# Interface edits in a minibinder against a Moraxella DUF2004 protein

The target was a DUF2004 domain-containing protein from Moraxella, or possibly one domain of it. Its site consisted of strands bearing tryptophans and aliphatic side chains, bordered by loops rich in acidic residues.

Target sequence: MTTHSYFGELNFDDLCVWENAINIPQINENPIEILLWVDDENTKPTAEFLDKSAKHFQNIEKLHQKAVIELVNYLNGDDYFVNYHIDEIDEYDLPALTALIDNDNLTNENFVQLLKLQSVSSWYGEHCQIVMDYMIDPEQSDQILAVKFYLDGNFNEVSWES

Starting minibinder, 68 residues: MVLPSLYSYKKAVDLAREYRAEGVSDEEIARRLLETAEESANAISNPQARETVLAAYGVVIGRLRRRR

A model of the two together, with the target as the first chain:
């Protein structure tokens, strides 16, 4: 049982084997969760996975810059996530979205600026990946755009989740 | 195979931990999580998002049932 220099000891009691929080106020005024996951509690992550994950967790601003680009690309291809929140405007209290609509400023770029990074997860399994979960307001909407990267930092996909 | 929503997975784990702290059995926790998963999924119109919620709760429920 080895201790990793960044993560320390991992706990395999459930699939989330390590968690912490960081503050990057220019991305989210609230703390951003950072988490390690395994797909099977009996399978230990490799040293390579842990080293790469630690590097990403120390460079979240870089991943975020990429994620913003990919979120805009996603909405340019399919903007139903935006239309969903417009359709729900009377049920959700989303004043920033309402302001964009009222001022005729609603663009995919401006909508993406409303999304707040909630967490960054590194997933160890059959397909290792980094998952960044974005939400407009977790107190109002439980809809998520998950931006997924391969372990090397190359973009994989955006997935609408909840 | 649909990957679980990690957001929903963490919510399911946190809820299970709360129930266990209240003395609720794992069998009953699994039943309550299933009800929560079904209620949450029924409120979601997007089919892909619905599936990611169900997958997340399913992982936690499955682990509770396998532990004994």
């Amino acid at each position: 049982m080895t201790t990793h220099s960044y993560f320390g000891e991992l706990n395999f009691d459930d699939l989330c084997v390590w968690e912490n929080a960081i503050n990057i106020p220019q991305i989210n005024e609230n703390p951003i969760e950072i988490l390690l996951w395994v797909d099977d509690e009996n399978t230990k992550p490799t040293a390579e996975f842990l080293d790469k994950s630690a590097k990403h967790f120390q460079n979240i601003e870089k991943l975020h810059q990429k994620a913003v680009i990919e979120l805009v690309n996603y909405l340019n291809g399919d903007d139903y996530f935006v239309n969903y929140h417009i359709d729900e405007i009377d049920e959700y209290d989303l004043p920033a979205l309402t302001a964009l609509i009222d001022n005729d400023n609603l663009t995919n770029e401006n909508f993406v600026q409303l999304l707040k990074l909630q967490s960054v997860s590194s997933w160890y399994g059959e397909h290792c990946q980094i998952v960044m979960d974005y939400m407009i307001d977790p107190e109002q909407s439980d809809q998520i755009l998950a931006v997924k990267f391969y372990l090397d930092g190359n973009f994989n996909e955006v997935s609408w989740e909840s | 195979m649909v990957l679980p929503s990690l957001y929903s997975y963490k919510k399911a784990v946190d809820l299970a931990r709360e129930y266990r702290a209240e003395g609720v059995s794992d069998e009953e926790i699994a039943r309550r999580l299933l009800e929560t998963a079904e209620e949450s999924a029924n409120a979601i119109s997007n089919p892909q998002a619905r599936e990611t919620v169900l997958a997340a709760y399913g992982v936690v429920i499955g682990r509770l049932r396998r532990r004994r």

All structures and changes in binding were computed, not measured. In the starting model, binder helix 1 lay against target Trp37 and Trp123, while helix 3 and the loop before it met the target's last residues, Trp160 to Ser162. Each variant was made from the running best, initially the starting design, and compared with it.

## Asn46His

Binder Asn46, in the loop before helix 3, rested against target Trp160. Carrying Asn46His, the binder was essentially unchanged in predicted binding, and the edit was not kept. Histidine retained the contact and also reached target Tyr80, without evident benefit.

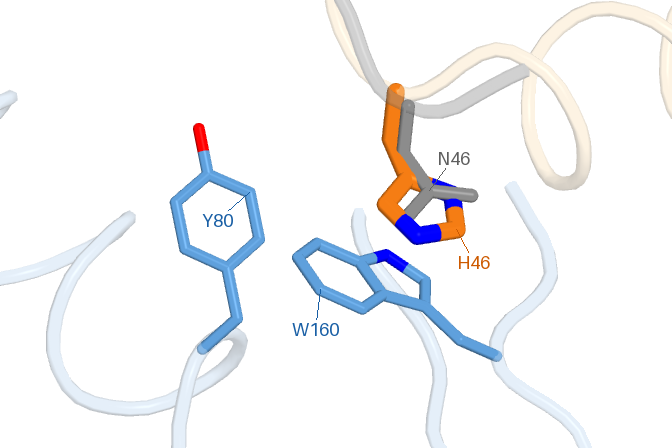
Asn46His is shown with the old side chain in gray, the new one in orange, and target Tyr80 and Trp160 in blue. Only one of the repeated predictions is pictured each time, with dashes for its possible hydrogen bonds; the text follows the consensus of the predictions, so the two can differ.

## Ser8Asp/Ala55Val

Binder Ser8 in helix 1 hydrogen-bonded to the backbone of target Ser162, whereas Ala55 in helix 3 had no steady target contact. For Ser8Asp/Ala55Val, predicted binding was far lower, and the pair was dropped. No reliable pose emerged. Aspartate may have broken the hydrogen bond, but its effect could not be separated from that of valine.

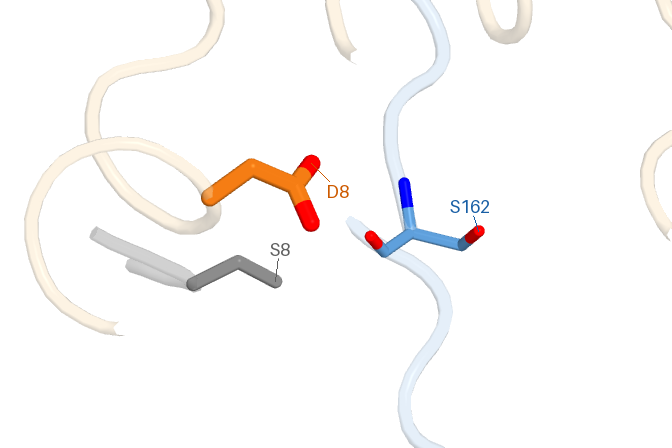
Ser8Asp is shown beside target Ser162.

## Ile44Asn

Binder Ile44, in the loop before helix 3, lay against target Ser162. Assuming the binder acquired Ile44Asn, the complex was expected to be less stable, so isoleucine stayed. The variant could not be placed with confidence. A polar amide probably covered the end of the target chain less well than a branched hydrocarbon.

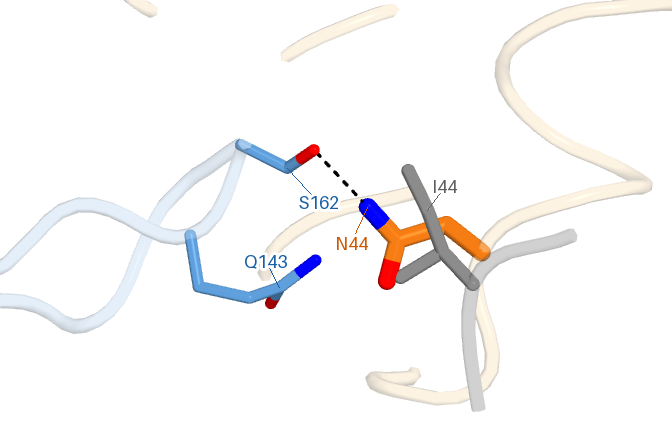
Ile44Asn is shown with target Gln143 and Ser162.

## Ser5Ala/Lys10Arg

Binder Ser5, just before helix 1, hydrogen-bonded to the backbone of target Ser162. Lys10, within that helix, paired with target Glu33 and lay across Leu35 and Trp37. Once Ser5Ala/Lys10Arg was introduced, the modelled interaction weakened greatly, and both edits were discarded. The binding geometry was uncertain. Either the missing hydroxyl or the bulkier guanidinium group could have been responsible.

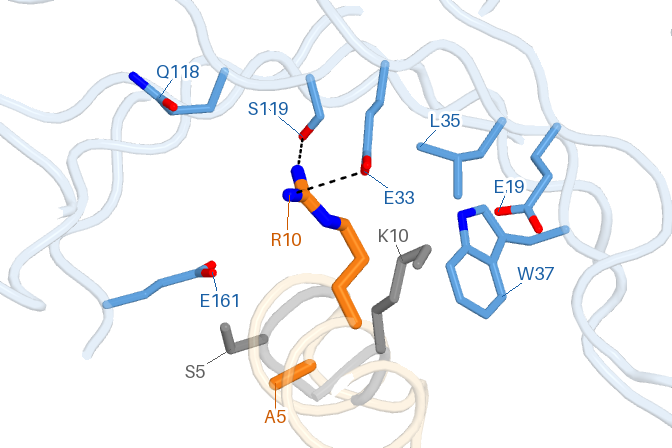
Ser5Ala/Lys10Arg is shown with target residues including Glu33, Leu35, Trp37 and Glu161.

## Leu3Phe

Binder Leu3, in the N-terminal loop, only grazed target Gln129 and Lys148. With Leu3Phe in place, the target was predicted to be engaged better, and this variant became the running best. Phenylalanine settled against target Trp123 and Gln129, and elsewhere binder Arg67 gained a salt bridge to target Glu41. The larger, flat ring probably covered surface that leucine could not reach.

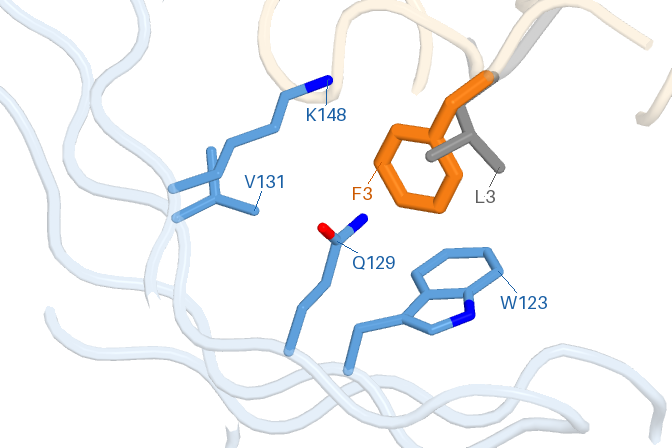
Leu3Phe is shown with target Trp123, Gln129, Val131 and Lys148.

## Ser45Arg/Gln48Glu

Binder loop residue Ser45 made marginal contact with target Tyr84, as did Gln48 of helix 3 with target Trp160. Carrying Ser45Arg/Gln48Glu, the binder improved in predicted binding, and both edits were carried forward.

Arg45 lay against target Tyr84 and formed a salt bridge with Glu88, while binder Glu48 only brushed target Ser159 and Trp160. Binder Arg63 gained a hydrogen bond to the backbone of target Asp13, and binder Arg67 lost its bridge to target Glu41. The new charge pair was a plausible source of the gain, although neither edit was made alone.

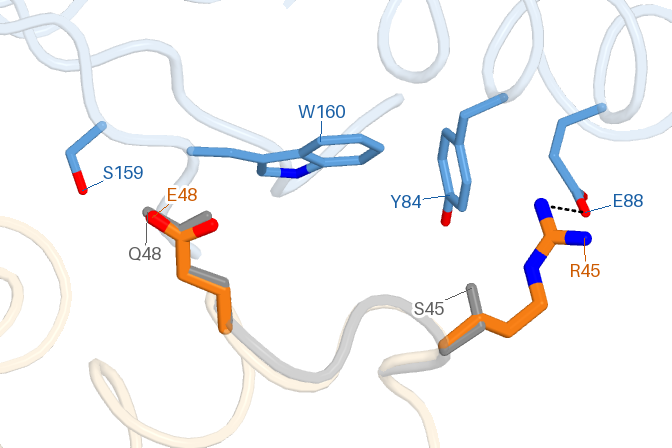
Ser45Arg/Gln48Glu is shown with target Tyr84, Glu88, Ser159 and Trp160.

## Asn46Asp

Binder Asn46 still contacted target Trp160 from its loop. For Asn46Asp, computed binding was far lower, and asparagine was retained. The model gave no dependable pose. Because aspartate is close to asparagine in size and histidine had been tolerated, the negative charge was the likely problem on this acidic target.

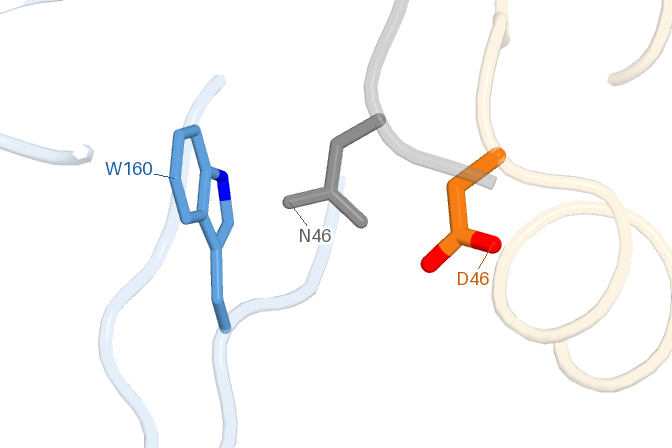
Asn46Asp is shown beside target Trp160.

## Leu6Phe/Asn46Ala

Binder Leu6 in helix 1 sat among target Trp37, Trp123 and Val131, and binder Asn46 touched target Trp160. Assuming the binder acquired Leu6Phe/Asn46Ala, the complex was expected to be much less stable, and the pair was rejected. Its contacts could not be assigned reliably. Crowding at position 6, lost packing at position 46, or both may have contributed.

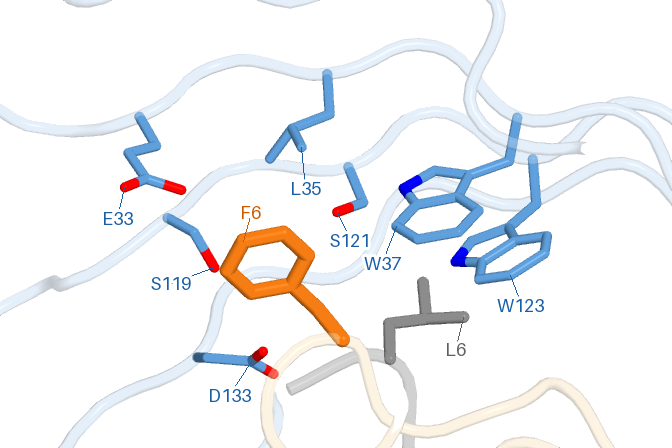
Leu6Phe is shown with target residues including Trp37, Ser121 and Trp123.

## Tyr9Gly/Arg17Ala

In binder helix 1, Tyr9 hydrogen-bonded to target Asp14 and lay against that residue, Leu15 and Trp37. Binder Arg17 only just reached target Asp14 in the running best. Once Tyr9Gly/Arg17Ala was introduced, the predicted interaction weakened sharply, and neither edit was kept. No trustworthy pose was found. Glycine removes side-chain packing and tends to destabilize helices, but losing arginine's charge may also have mattered.

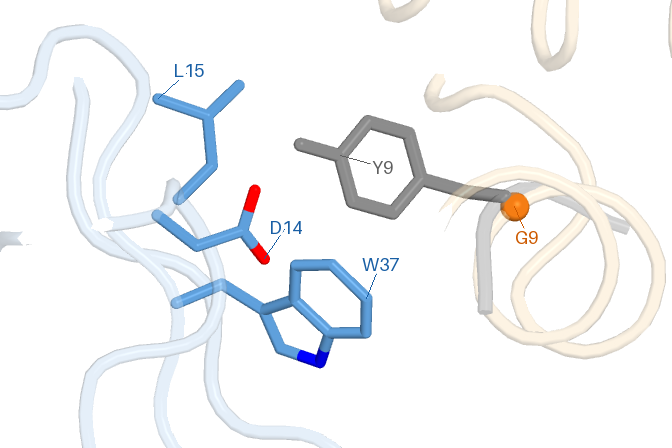
Tyr9Gly is overlaid on the earlier design's pose, with target Asp14, Leu15 and Trp37.

## Arg45Tyr

Binder loop residue Arg45 contacted target Tyr84 and paired with Glu88. With Arg45Tyr in place, the target was predicted to be engaged worse than by the running best, so arginine remained. Tyrosine preserved the packing on target Tyr84 but lost the salt bridge, which suggested that positive charge mattered here beyond bulk.

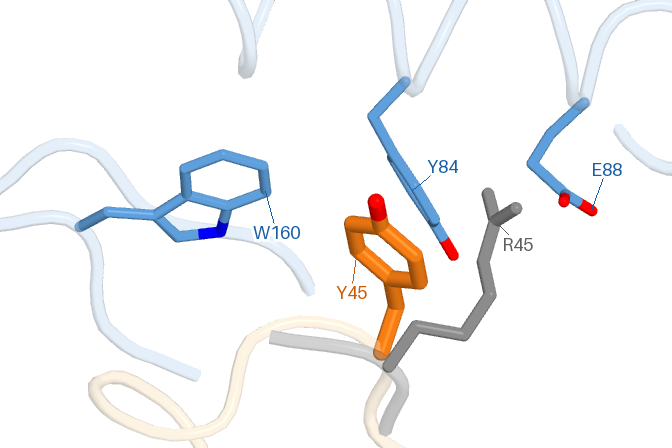
Arg45Tyr is shown with target Tyr84, Glu88 and Trp160.

## Ser5Lys/Tyr9Thr

Binder Ser5 bonded to the backbone of target Ser162, and binder Tyr9 covered target Asp14, Leu15 and Trp37. Carrying Ser5Lys/Tyr9Thr, the binder was severely impaired in predicted binding, and the running best stood. Its placement was unresolved. Lysine may not have fitted the serine's position, and short, β-branched threonine may have suited neither the helix nor the patch. The two effects were not separated.

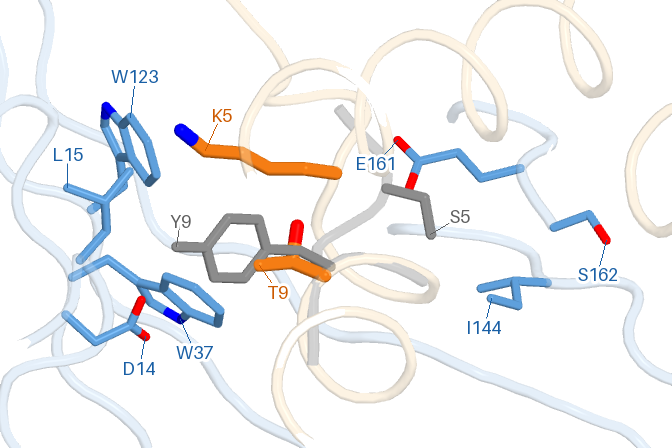
Ser5Lys/Tyr9Thr is overlaid on the earlier design's pose, with target residues including Asp14, Leu15, Trp37 and Ser162.

## Thr52Asn

Binder Thr52 in helix 3 pressed against target Glu161 and hydrogen-bonded to the backbone of Ser162. For Thr52Asn, predicted binding was far lower, and the edit was dropped. No pose was well supported. Although also polar, asparagine probably could not reproduce threonine's close arrangement of a hydroxyl for bonding and a methyl for packing.

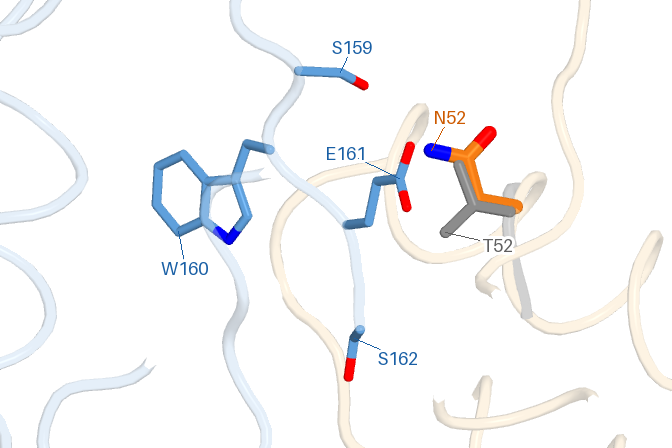
Thr52Asn is overlaid on the earlier design's pose, with target Ser159, Trp160, Glu161 and Ser162.

## Arg63Gln

Binder Arg63, late in helix 3, formed salt bridges with target Asp14 and Glu41, bonded to the Asp13 backbone and touched Leu15. Assuming the binder acquired Arg63Gln, the complex was expected to be less stable, so arginine was kept. Glutamine held only the contact with target Leu15. A shorter, neutral side chain appeared poorly matched to these acidic loops.

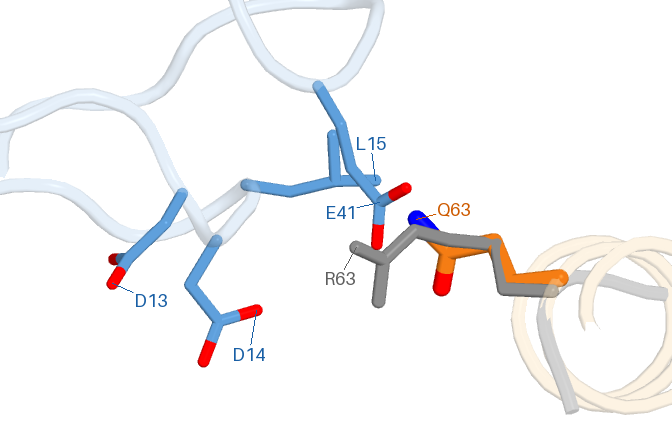
Arg63Gln is shown with target Asp13, Asp14, Leu15 and Glu41.

## Ile44Ser

Binder loop residue Ile44 still leaned on target Ser162. Once Ile44Ser was introduced, the modelled interaction weakened, and the edit was set aside. Serine scarcely reached target Ser162, and the pose shifted.

Binder Phe3 gained packing with target Gln129 and Val131, as did binder Pro4 with target Trp123. However, binder Ser5, Leu6 and Tyr9 lost their respective contacts with target Ser162, Trp37 and Leu15. Together with Ile44Asn, this suggested that nonpolar bulk here helped seat the whole binder.

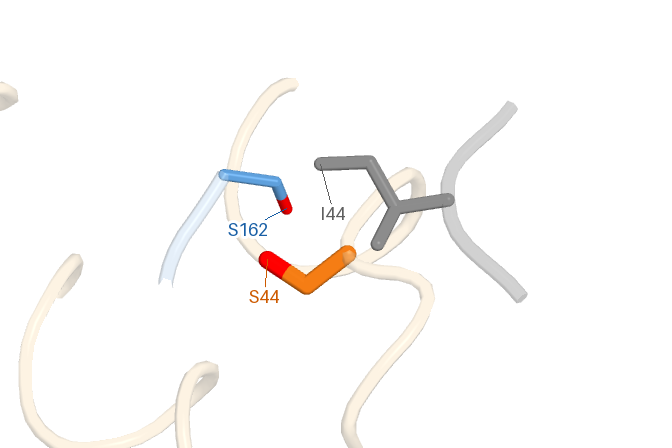
Ile44Ser is shown beside target Ser162.

## Leu6Phe

Binder Leu6, nestled against target Trp37, Trp123 and Val131, was now edited alone. With Leu6Phe in place, the target was predicted to be engaged far worse, and leucine stayed. Phenylalanine kept those neighbors and added target Ser121, so the contacts did not explain the loss, although the rigid ring may have fitted poorly. This edit could have accounted for the Leu6Phe/Asn46Ala result, leaving the effect of alanine unknown.

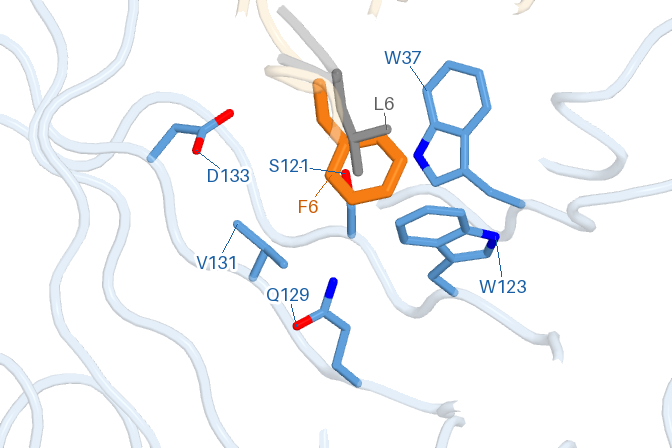
Leu6Phe is shown with target Trp37, Ser121, Trp123, Gln129, Val131 and Asp133.

## Lys10Tyr

In the running best, binder Lys10 extended from helix 1 over target Leu35 and Trp37 and paired with Glu19. Carrying Lys10Tyr, the binder was greatly impaired in computed binding, and the edit was rejected. No convincing pose remained. Tyrosine probably could not replace a flexible chain that supplied both nonpolar contact and a positive tip.

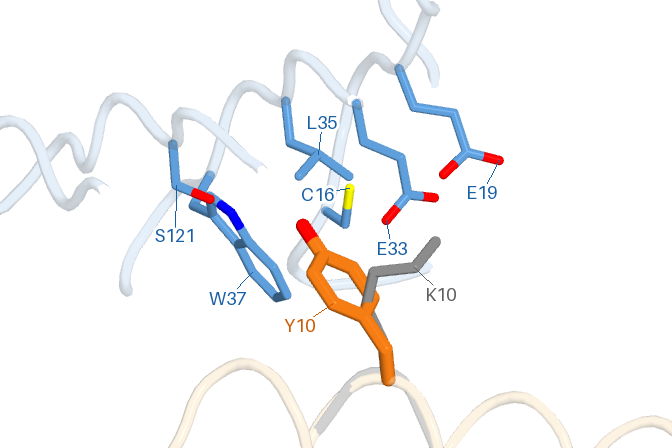
Lys10Tyr is overlaid on the earlier design's pose, with target residues including Glu19, Glu33, Leu35 and Trp37.

## Tyr9Met

Binder Tyr9 in helix 1 hydrogen-bonded to target Asp14 and also contacted Leu15 and Trp37. For Tyr9Met, predicted binding was higher, and the variant became the running best. Methionine gave up target Asp14 and Leu15 and lay against both Trp37 and Trp123.

Binder Phe3 and Val13 gained packing with target Gln129 and Trp37, respectively, although the binder's own Asp14 came near the like-charged target Glu19. A long, flexible, nonpolar chain probably suited the tryptophans better than tyrosine did. Glycine and threonine, each tested only alongside another edit, would have lacked that reach.

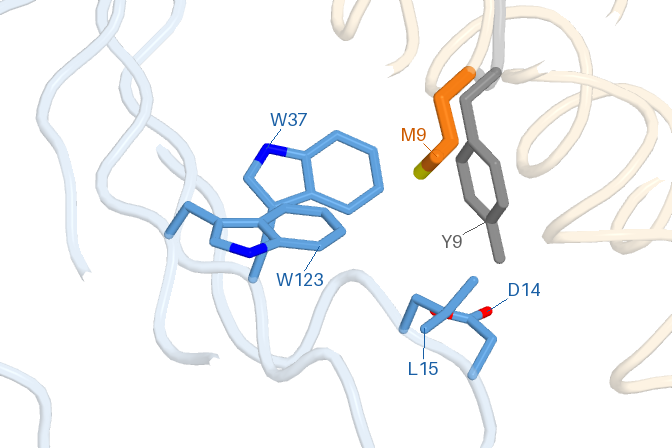
Tyr9Met is shown with target Asp14, Leu15, Trp37 and Trp123.

## Leu3Phe/Tyr9Met/Ser45Arg/Gln48Glu

The best design overall combined these four edits. Its predicted binding was far better than that of the starting design, and its interface was modelled with confidence.

Final sequence: MVFPSLYSMKKAVDLAREYRAEGVSDEEIARRLLETAEESANAIRNPEARETVLAAYGVVIGRLRRRR

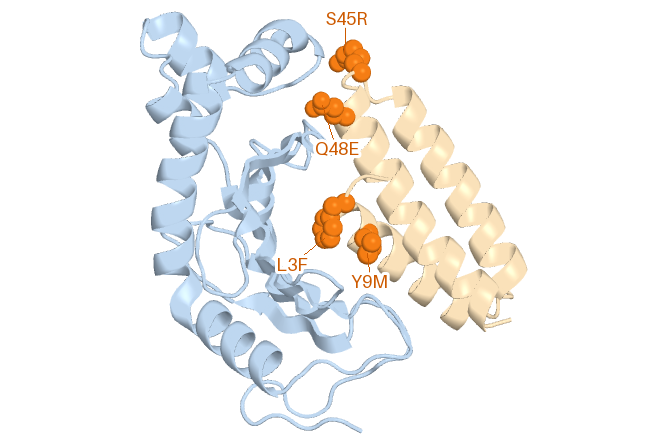
The final complex is shown with the target in pale blue, the binder in pale orange, and side chains that differ from the start as orange spheres.

## What the predictions favored

Over target Trp37 and Trp123, the predictions favored nonpolar side chains of particular shapes: phenylalanine at binder position 3, leucine at 6 and methionine at 9. Around target Trp160 to Ser162, they favored isoleucine at binder position 44, threonine at 52, and asparagine or histidine at 46. Binder Ser5 and Ser8 also bonded to the backbone there, although neither was edited alone. Near the target's acidic residues, positive charge was preferred, with binder Lys10 facing target Glu19 and Glu33, binder Arg45 facing target Glu88, and binder Arg63 facing target Asp14 and Glu41.

The single edits most strongly disfavored were phenylalanine at binder position 6, tyrosine at 10, aspartate at 46 and asparagine at 52. The predictions also argued against small polar residues at 44 and against removing the charge at 45 or 63. Reaching an additional target residue did not by itself improve predicted binding, which appeared to depend more on matching shape and charge.